Client: How can a nanobody grip a site that mixes charged side chains, hydrophobic patches and exposed backbone? The target is a glutaredoxin family protein from Burkholderiales.

Target sequence: MTSAEASARPGKRWREWLALALAAGVGWGASQFWGARQAEQARAELAARARPGEILMFSATWCGVCKQAHRWLQEAGVPYLACEVDVDPQCRERWQALGGGGTPLFLVKGQTVLGFRPERLAEALKDAGAAPR

Starting nanobody: QVQLQESGGGLVQAGGSLRLSCAASGRLFSTYSMGWFRQAPGTEREFVAAIKRKNGGTYYADSVKGRFTISIDKAKNTVYLQMNSLKPEDTAVYYCAAFDIITISPGQDYWGQGTQVTVSS

The predicted pose of the binder on its target:
Amino acid sequence: MTSAEASARPGKRWREWLALALAAGVGWGASQFWGARQAEQARAELAARARPGEILMFSATWCGVCKQAHRWLQEAGVPYLACEVDVDPQCRERWQALGGGGTPLFLVKGQTVLGFRPERLAEALKDAGAAPR
Amino acid sequence: QVQLQESGGGLVQAGGSLRLSCAASGRLFSTYSMGWFRQAPGTEREFVAAIKRKNGGTYYADSVKGRFTISIDKAKNTVYLQMNSLKPEDTAVYYCAAFDIITISPGQDYWGQGTQVTVSS
């Protein structure tokens, strides 16, 4: 193997691999930045737009994701109502009539959101009852 | 001011069929989910079926799937429950209900008076 071949091929491929690694790192960093920005946008929009009586959370006392949702919404200052489907018959009846299927289930101005997804809650408020979920 | 009026209940032999109707009056619009619940003496009221007025999505309790069909006539503001292959266990007072899916307030659900369904052995 000649020095020129070794220098040209390993050095050239090394710089190509470095460029690919940098591009992957920039792509990953850009993705993290956009994800954090979207999460902050959702929190800010929910805090600014949500009015008392617009968000109802169907929860259950044993539901871990529901605990996360309660904590997050309270810390974000988002007004919401909640009821417990496992102990409140009126809550359970309404939850069943909306399809049930799990907790948390959010009712947001006529739209349902299954699971705790703050971005989807913010989208539901923006749509103002325009699109069923 | 929403009023719900059930009809179509009665006595039927096991294996028979009944069709319940629920006419809504007043300002019941596309903002409500409507459905049927039933209650036998000494038991909690239990979910039977529901339909979303806007998109027509339907939901059923496991105990009635394949036997009962909920439908809606939007022009008449009427919800129907077709009950086939009836069993003595289906004996109950059947209530029509409407749930406001836009304005979330405790106690804003609307209920009919109930109609008796009795399935004899």

Consultant: Each kind of surface needs its own chemistry. In the starting model, the nanobody's framework and CDRs meet a target helix carrying R92, E93, R94, Q96, A97 and L98. CDR3 also reaches the target's strand residues L56 and L107 and its loop at K109 and G110. Numbering is sequential along each chain, with no antibody scheme. All structures and binding effects here are computed, not measured.

Client: Does binding get worse or better with the I101R candidate?

Consultant: Much worse, most likely. The nanobody's I101, in CDR3, packs against the target's L107 and G110 and forms a backbone hydrogen bond with G110. With arginine, the model finds no reliable pose. A long, charged side chain probably suits this hydrophobic spot poorly.

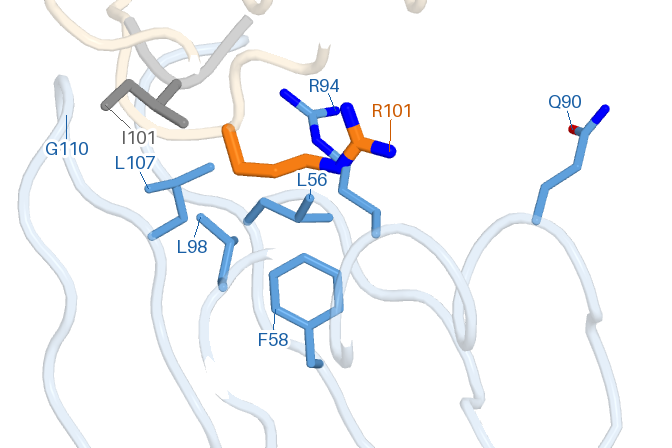
I101R laid onto the starting pose near target L98, L107 and G110, with the old side chain gray, the new one orange and target residues blue. The close-ups each come from a single predicted structure, whose polar contacts are dashed; the text goes by what most predictions agree on, which may be fewer bonds.

Client: Does K52D together with F99G improve binding?

Consultant: No, it is predicted to make binding far worse. The nanobody's K52, in CDR2, only grazes target L98 and T112, while its F99, in CDR3, lies against R94 and A97 on the target helix. The candidate has no dependable pose. Losing the ring is a plausible cause, but the charge reversal at 52 could also contribute.

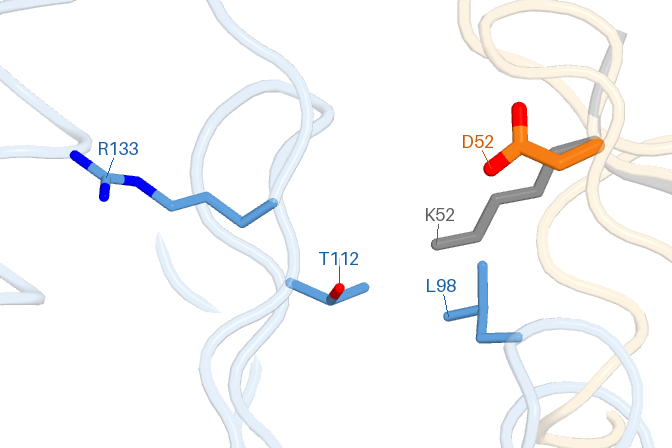
K52D laid onto the starting pose, with target L98, T112 and R133.

Client: Does I101K reduce binding?

Consultant: Yes, the prediction is a large reduction. Lysine, like arginine, leaves no trustworthy pose in place of isoleucine's contacts with target L107 and G110. Both results suggest that a positive charge is a poor replacement for compact, nonpolar packing here.

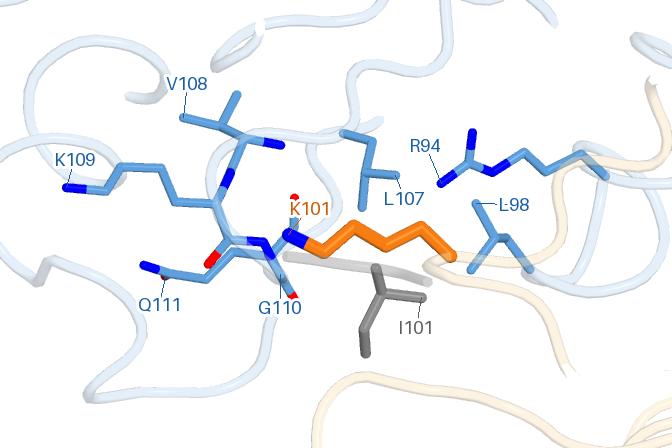
I101K laid onto the starting pose, with target L98, L107 and G110.

Client: Can you tell me whether I102R makes binding worse or better?

Consultant: Most likely neither, so the starting design remains the running best. The nanobody's I102 rests on target K109 and G110, whereas arginine only brushes G53, L56 and K109. Meanwhile, the nanobody's I104 leaves target I55 and picks up F58, A82 and C83, which may compensate. Position 102 appears more tolerant of charge than its neighbor.

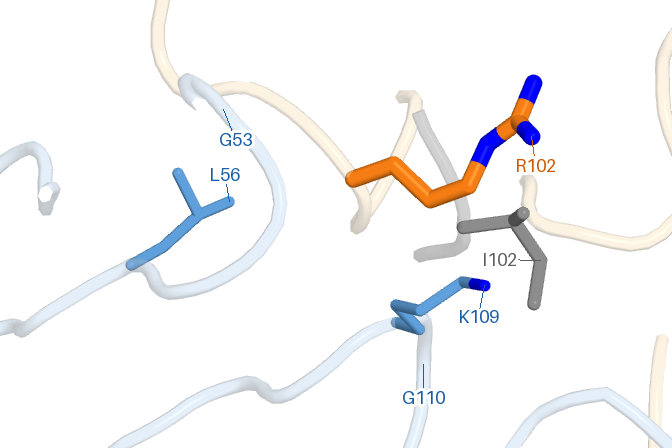
I102R with target G53, L56, K109 and G110.

Client: Does Y59H with D100Y improve binding?

Consultant: No, the model makes it far worse. The nanobody's Y59, in CDR2, covers target L98 and G99, and the backbone of its D100, in CDR3, hydrogen-bonds to target R94. No credible pose emerges for the pair. A smaller ring at 59 or a bulky, uncharged residue at 100 could be responsible.

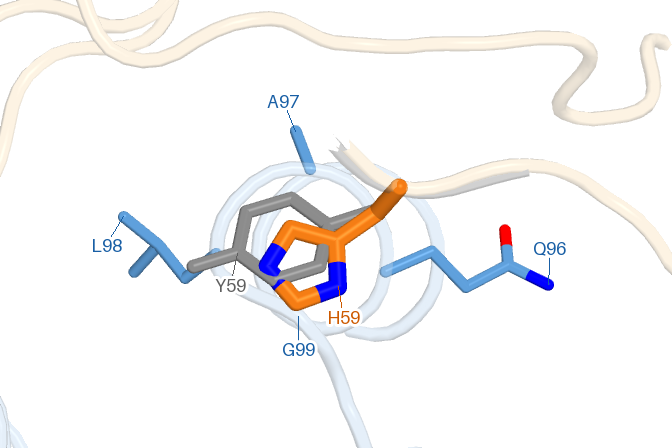
Y59H laid onto the starting pose, with target Q96, A97, L98 and G99.

Client: Does F99E reduce binding?

Consultant: Yes, sharply, according to the prediction. The ring that sits against target R94 and A97 is gone, and the model cannot place the nanobody with confidence. Glutamate might seem a natural partner for R94, but it offers little nonpolar surface and brings negative charge near target E93. I infer that packing matters more here than charge pairing.

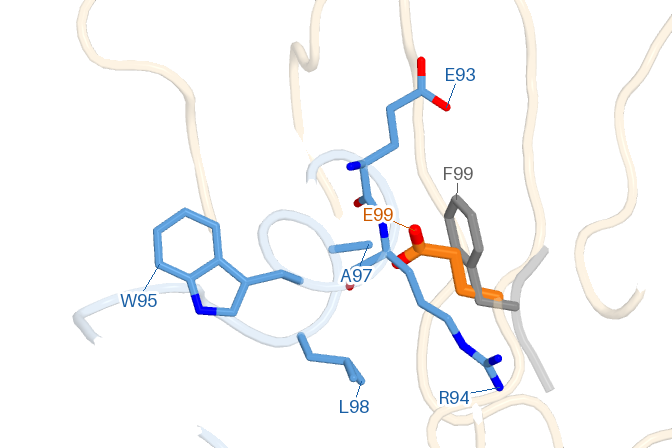
F99E laid onto the starting pose, with target E93, R94 and A97.

Client: Is binding worse or better with I101Y and I102T?

Consultant: Far worse, most likely. The two isoleucines span target L107, K109 and G110, and their replacements yield no convincing pose. Tyrosine may be too bulky at 101, which would fit a need for a compact hydrophobic residue, but its effect cannot be separated from the threonine's.

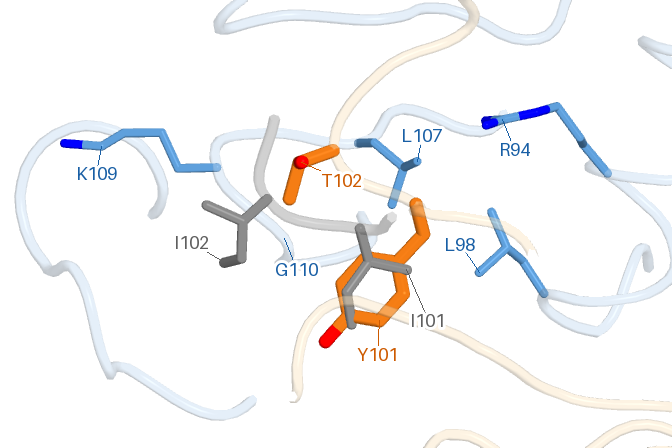
I101Y and I102T with target L98, L107, K109 and G110.

Client: Does I102F combined with I104A improve binding?

Consultant: Yes, it is predicted to, and this candidate becomes the running best. Where I102 touched target K109 and G110, phenylalanine keeps K109 and reaches A130, A131 and P132 near the target's C-terminus. Further along CDR3, I104 lay against target E54, I55 and L56. Alanine keeps the latter two and meets G53, forming a backbone hydrogen bond with it.

In CDR1, the nanobody's F29 also gains target P132 and R133, and its T31 gains P132. The ring may recruit the target's tail while the small alanine lets the backbones approach, though neither substitution can be credited alone.

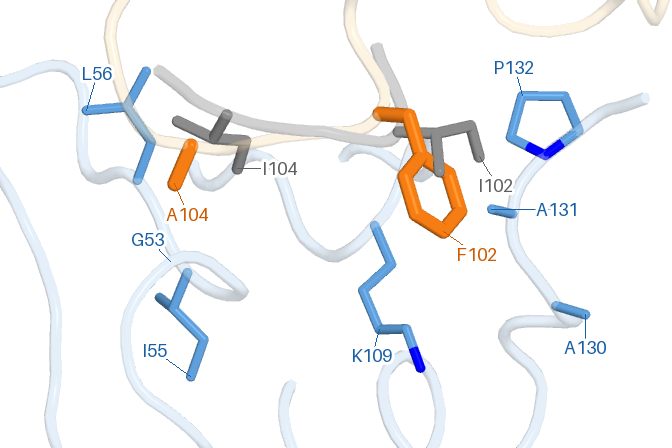
I102F and I104A with target G53, I55, L56, K109, A130, A131 and P132.

Client: Does K52Y with F102L reduce binding?

Consultant: Yes, the computed loss is large. Tyrosine at 52 replaces lysine's faint contacts with packing on target G110 and a hydrogen bond to its backbone. Leucine at 102, however, only skims target K109 and G110 and gives up A130, A131 and P132. The nanobody's F29 and T31 lose the tail too. This fits the ring holding that region, although the tyrosine may share the blame.

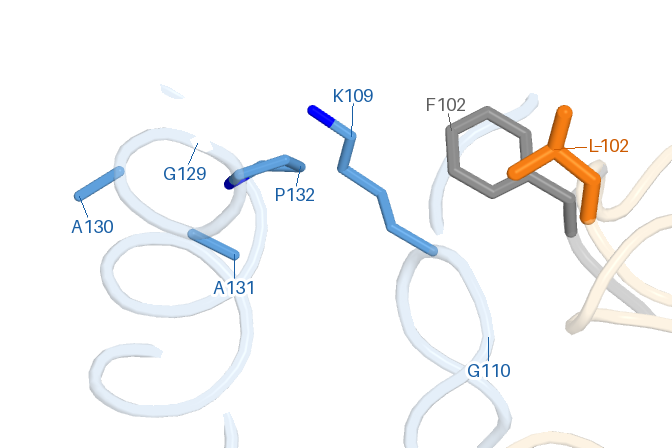
F102L with target K109, G110, A130, A131 and P132.

Client: Can you tell me whether binding gets worse or better with Y59K?

Consultant: Worse, most likely. The nanobody's tyrosine covers both L98 and G99 at the end of the target helix, while lysine retains only G99. Losing the leucine contact may be the cost in this design.

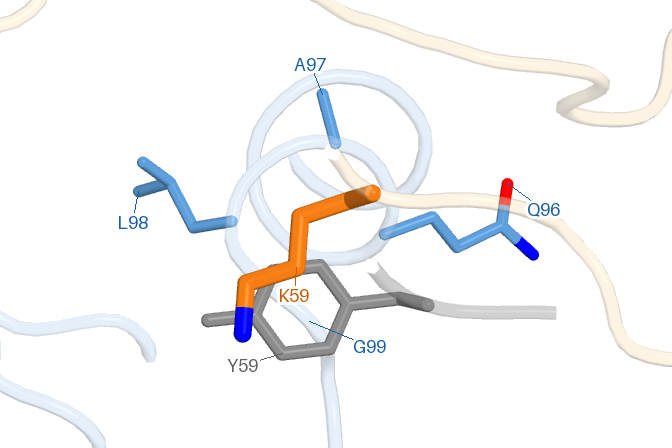
Y59K with target Q96, A97, L98 and G99.

Client: Does S105T improve binding?

Consultant: No, it is predicted to be roughly neutral and is not kept. Serine and threonine at this CDR3 position both make only glancing contact with target L81 and R94, so the added methyl group seems to have little to press against.

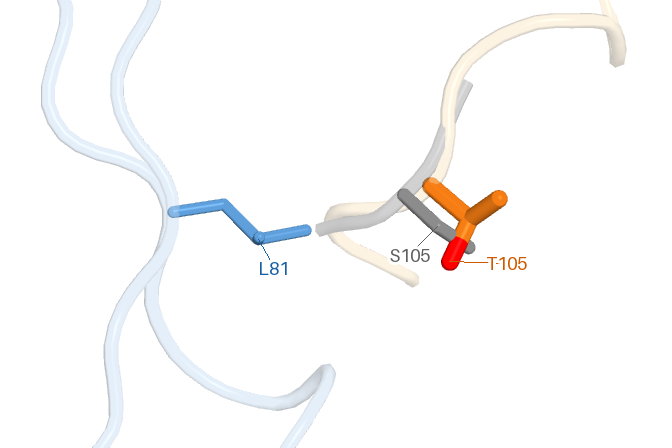
S105T beside target L81.

Client: Does S33V reduce binding?

Consultant: No, it increases predicted binding, and it joins I102F and I104A in the running best. The nanobody's S33, in CDR1, hydrogen-bonds to the backbone of target A97, while valine packs against that alanine instead. Nonpolar contact is apparently worth more here than the hydrogen bond, perhaps because a hydroxyl must shed water to form it.

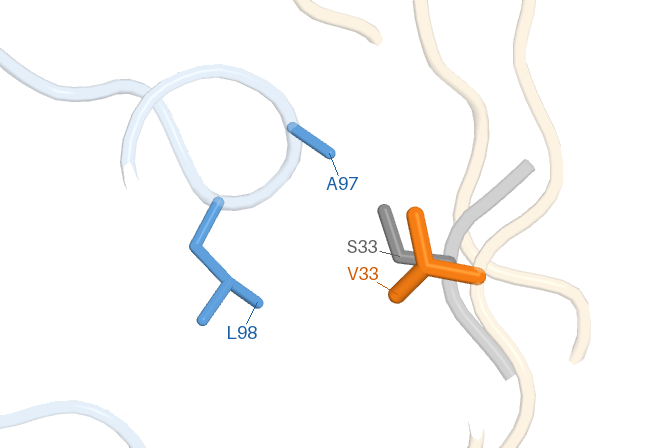
S33V with target A97 and L98.

Client: Is binding worse or better with Y59M and A104P?

Consultant: Worse, most likely. Methionine at 59 keeps target G99 but loses L98. In the running best, the nanobody's A104 packs against target G53, L56 and L81, and its backbone hydrogen-bonds to G53 and R94. Proline trades L81 for L107 and loses both hydrogen bonds. Its rigid ring and missing backbone NH could explain that, but the two substitutions' effects on the outcome are entangled.

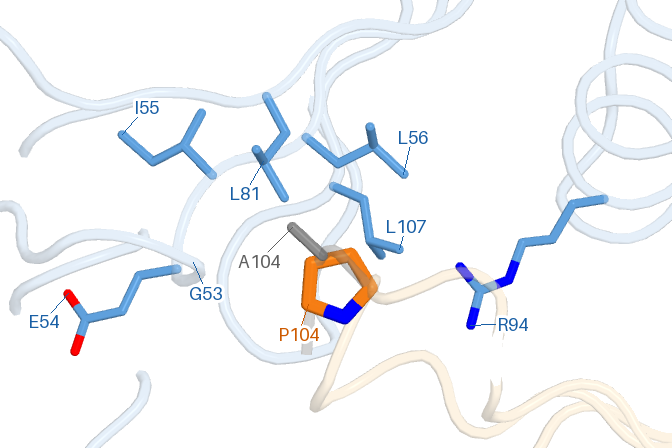
A104P with target G53, L56, L81, R94 and L107.

Client: Does D100G with D109I improve binding?

Consultant: No, the prediction is far worse, with no reliable pose. The nanobody's D100 uses its backbone to hydrogen-bond to target R94. Its D109, also in CDR3, forms a salt bridge with R94 in the starting design but is only marginally in contact by now. Glycine may loosen the loop, or removing both negative charges beside that arginine may be costly.

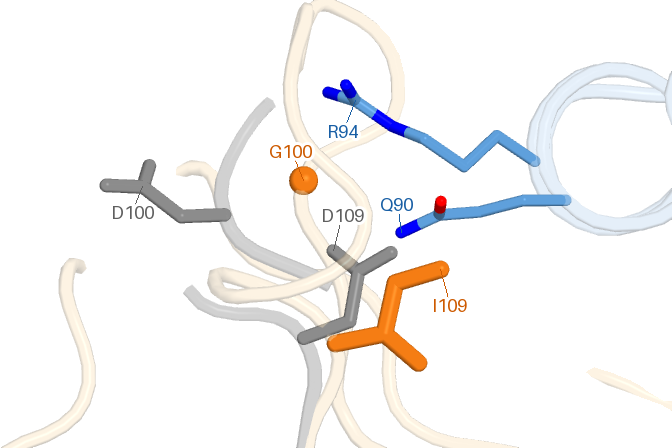
D100G and D109I laid onto the running best's pose, with target Q90 and R94.

Client: Does F99D reduce binding?

Consultant: Yes, it is expected to reduce it greatly. As with glutamate, the phenylalanine's packing against target R94 and A97 gives way to an uncertain pose. Both acids fare badly on their own, which supports a need for a large nonpolar side chain against the helix.

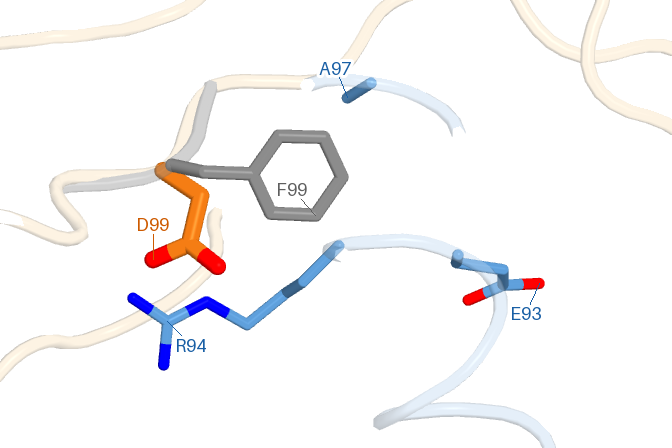
F99D laid onto the running best's pose, with target E93, R94 and A97.

Client: Does binding get worse or better with Y59K, now that the nanobody carries V33?

Consultant: Most likely neither, and Y59 stays. Lysine again keeps target G99 and loses L98, so these contacts do not explain why the earlier penalty is absent. The benefit of tyrosine may be modest or depend on the rest of the design.

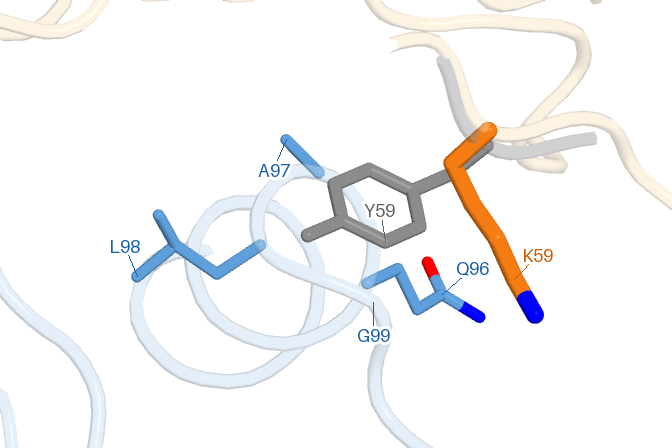
Y59K in the V33 design, with target Q96, A97, L98 and G99.

Client: Which design is best overall?

Consultant: The one carrying S33V, I102F and I104A. It is predicted to bind far better than the start, though confidence in its modelled interface is only moderate.

Final sequence: QVQLQESGGGLVQAGGSLRLSCAASGRLFSTYVMGWFRQAPGTEREFVAAIKRKNGGTYYADSVKGRFTISIDKAKNTVYLQMNSLKPEDTAVYYCAAFDIFTASPGQDYWGQGTQVTVSS

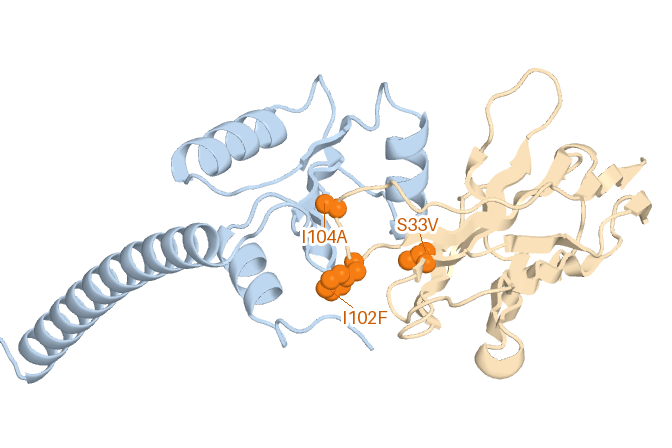
The final complex, with the target pale blue, the nanobody pale orange and the side chains changed by S33V, I102F and I104A as orange spheres.

Client: What does this target want from a binder?

Consultant: The predictions favor nonpolar packing around the target helix, with nanobody V33 against A97, F99 against R94 and A97, and I101 against L98, L107 and G110. They also favor an aromatic residue at 102, reaching the target's tail, paired with a small residue at 104 whose backbone can hydrogen-bond to target G53 and R94. Tyrosine is a reasonable choice at 59, though that preference is less firm, and threonine adds nothing evident at 105.

The framework supplies salt bridges from E44 to target R92 and from R45 to target E93, while F37 and W111 pack on E93 and F47 on Q96 and A97. None of these positions is varied, so their importance is inferred from the model alone.

The clearest things to avoid are acids at nanobody position 99 and positive charges at 101. Proline at 104 and the loss of D100 or D109 also look risky, although that evidence comes only from paired substitutions.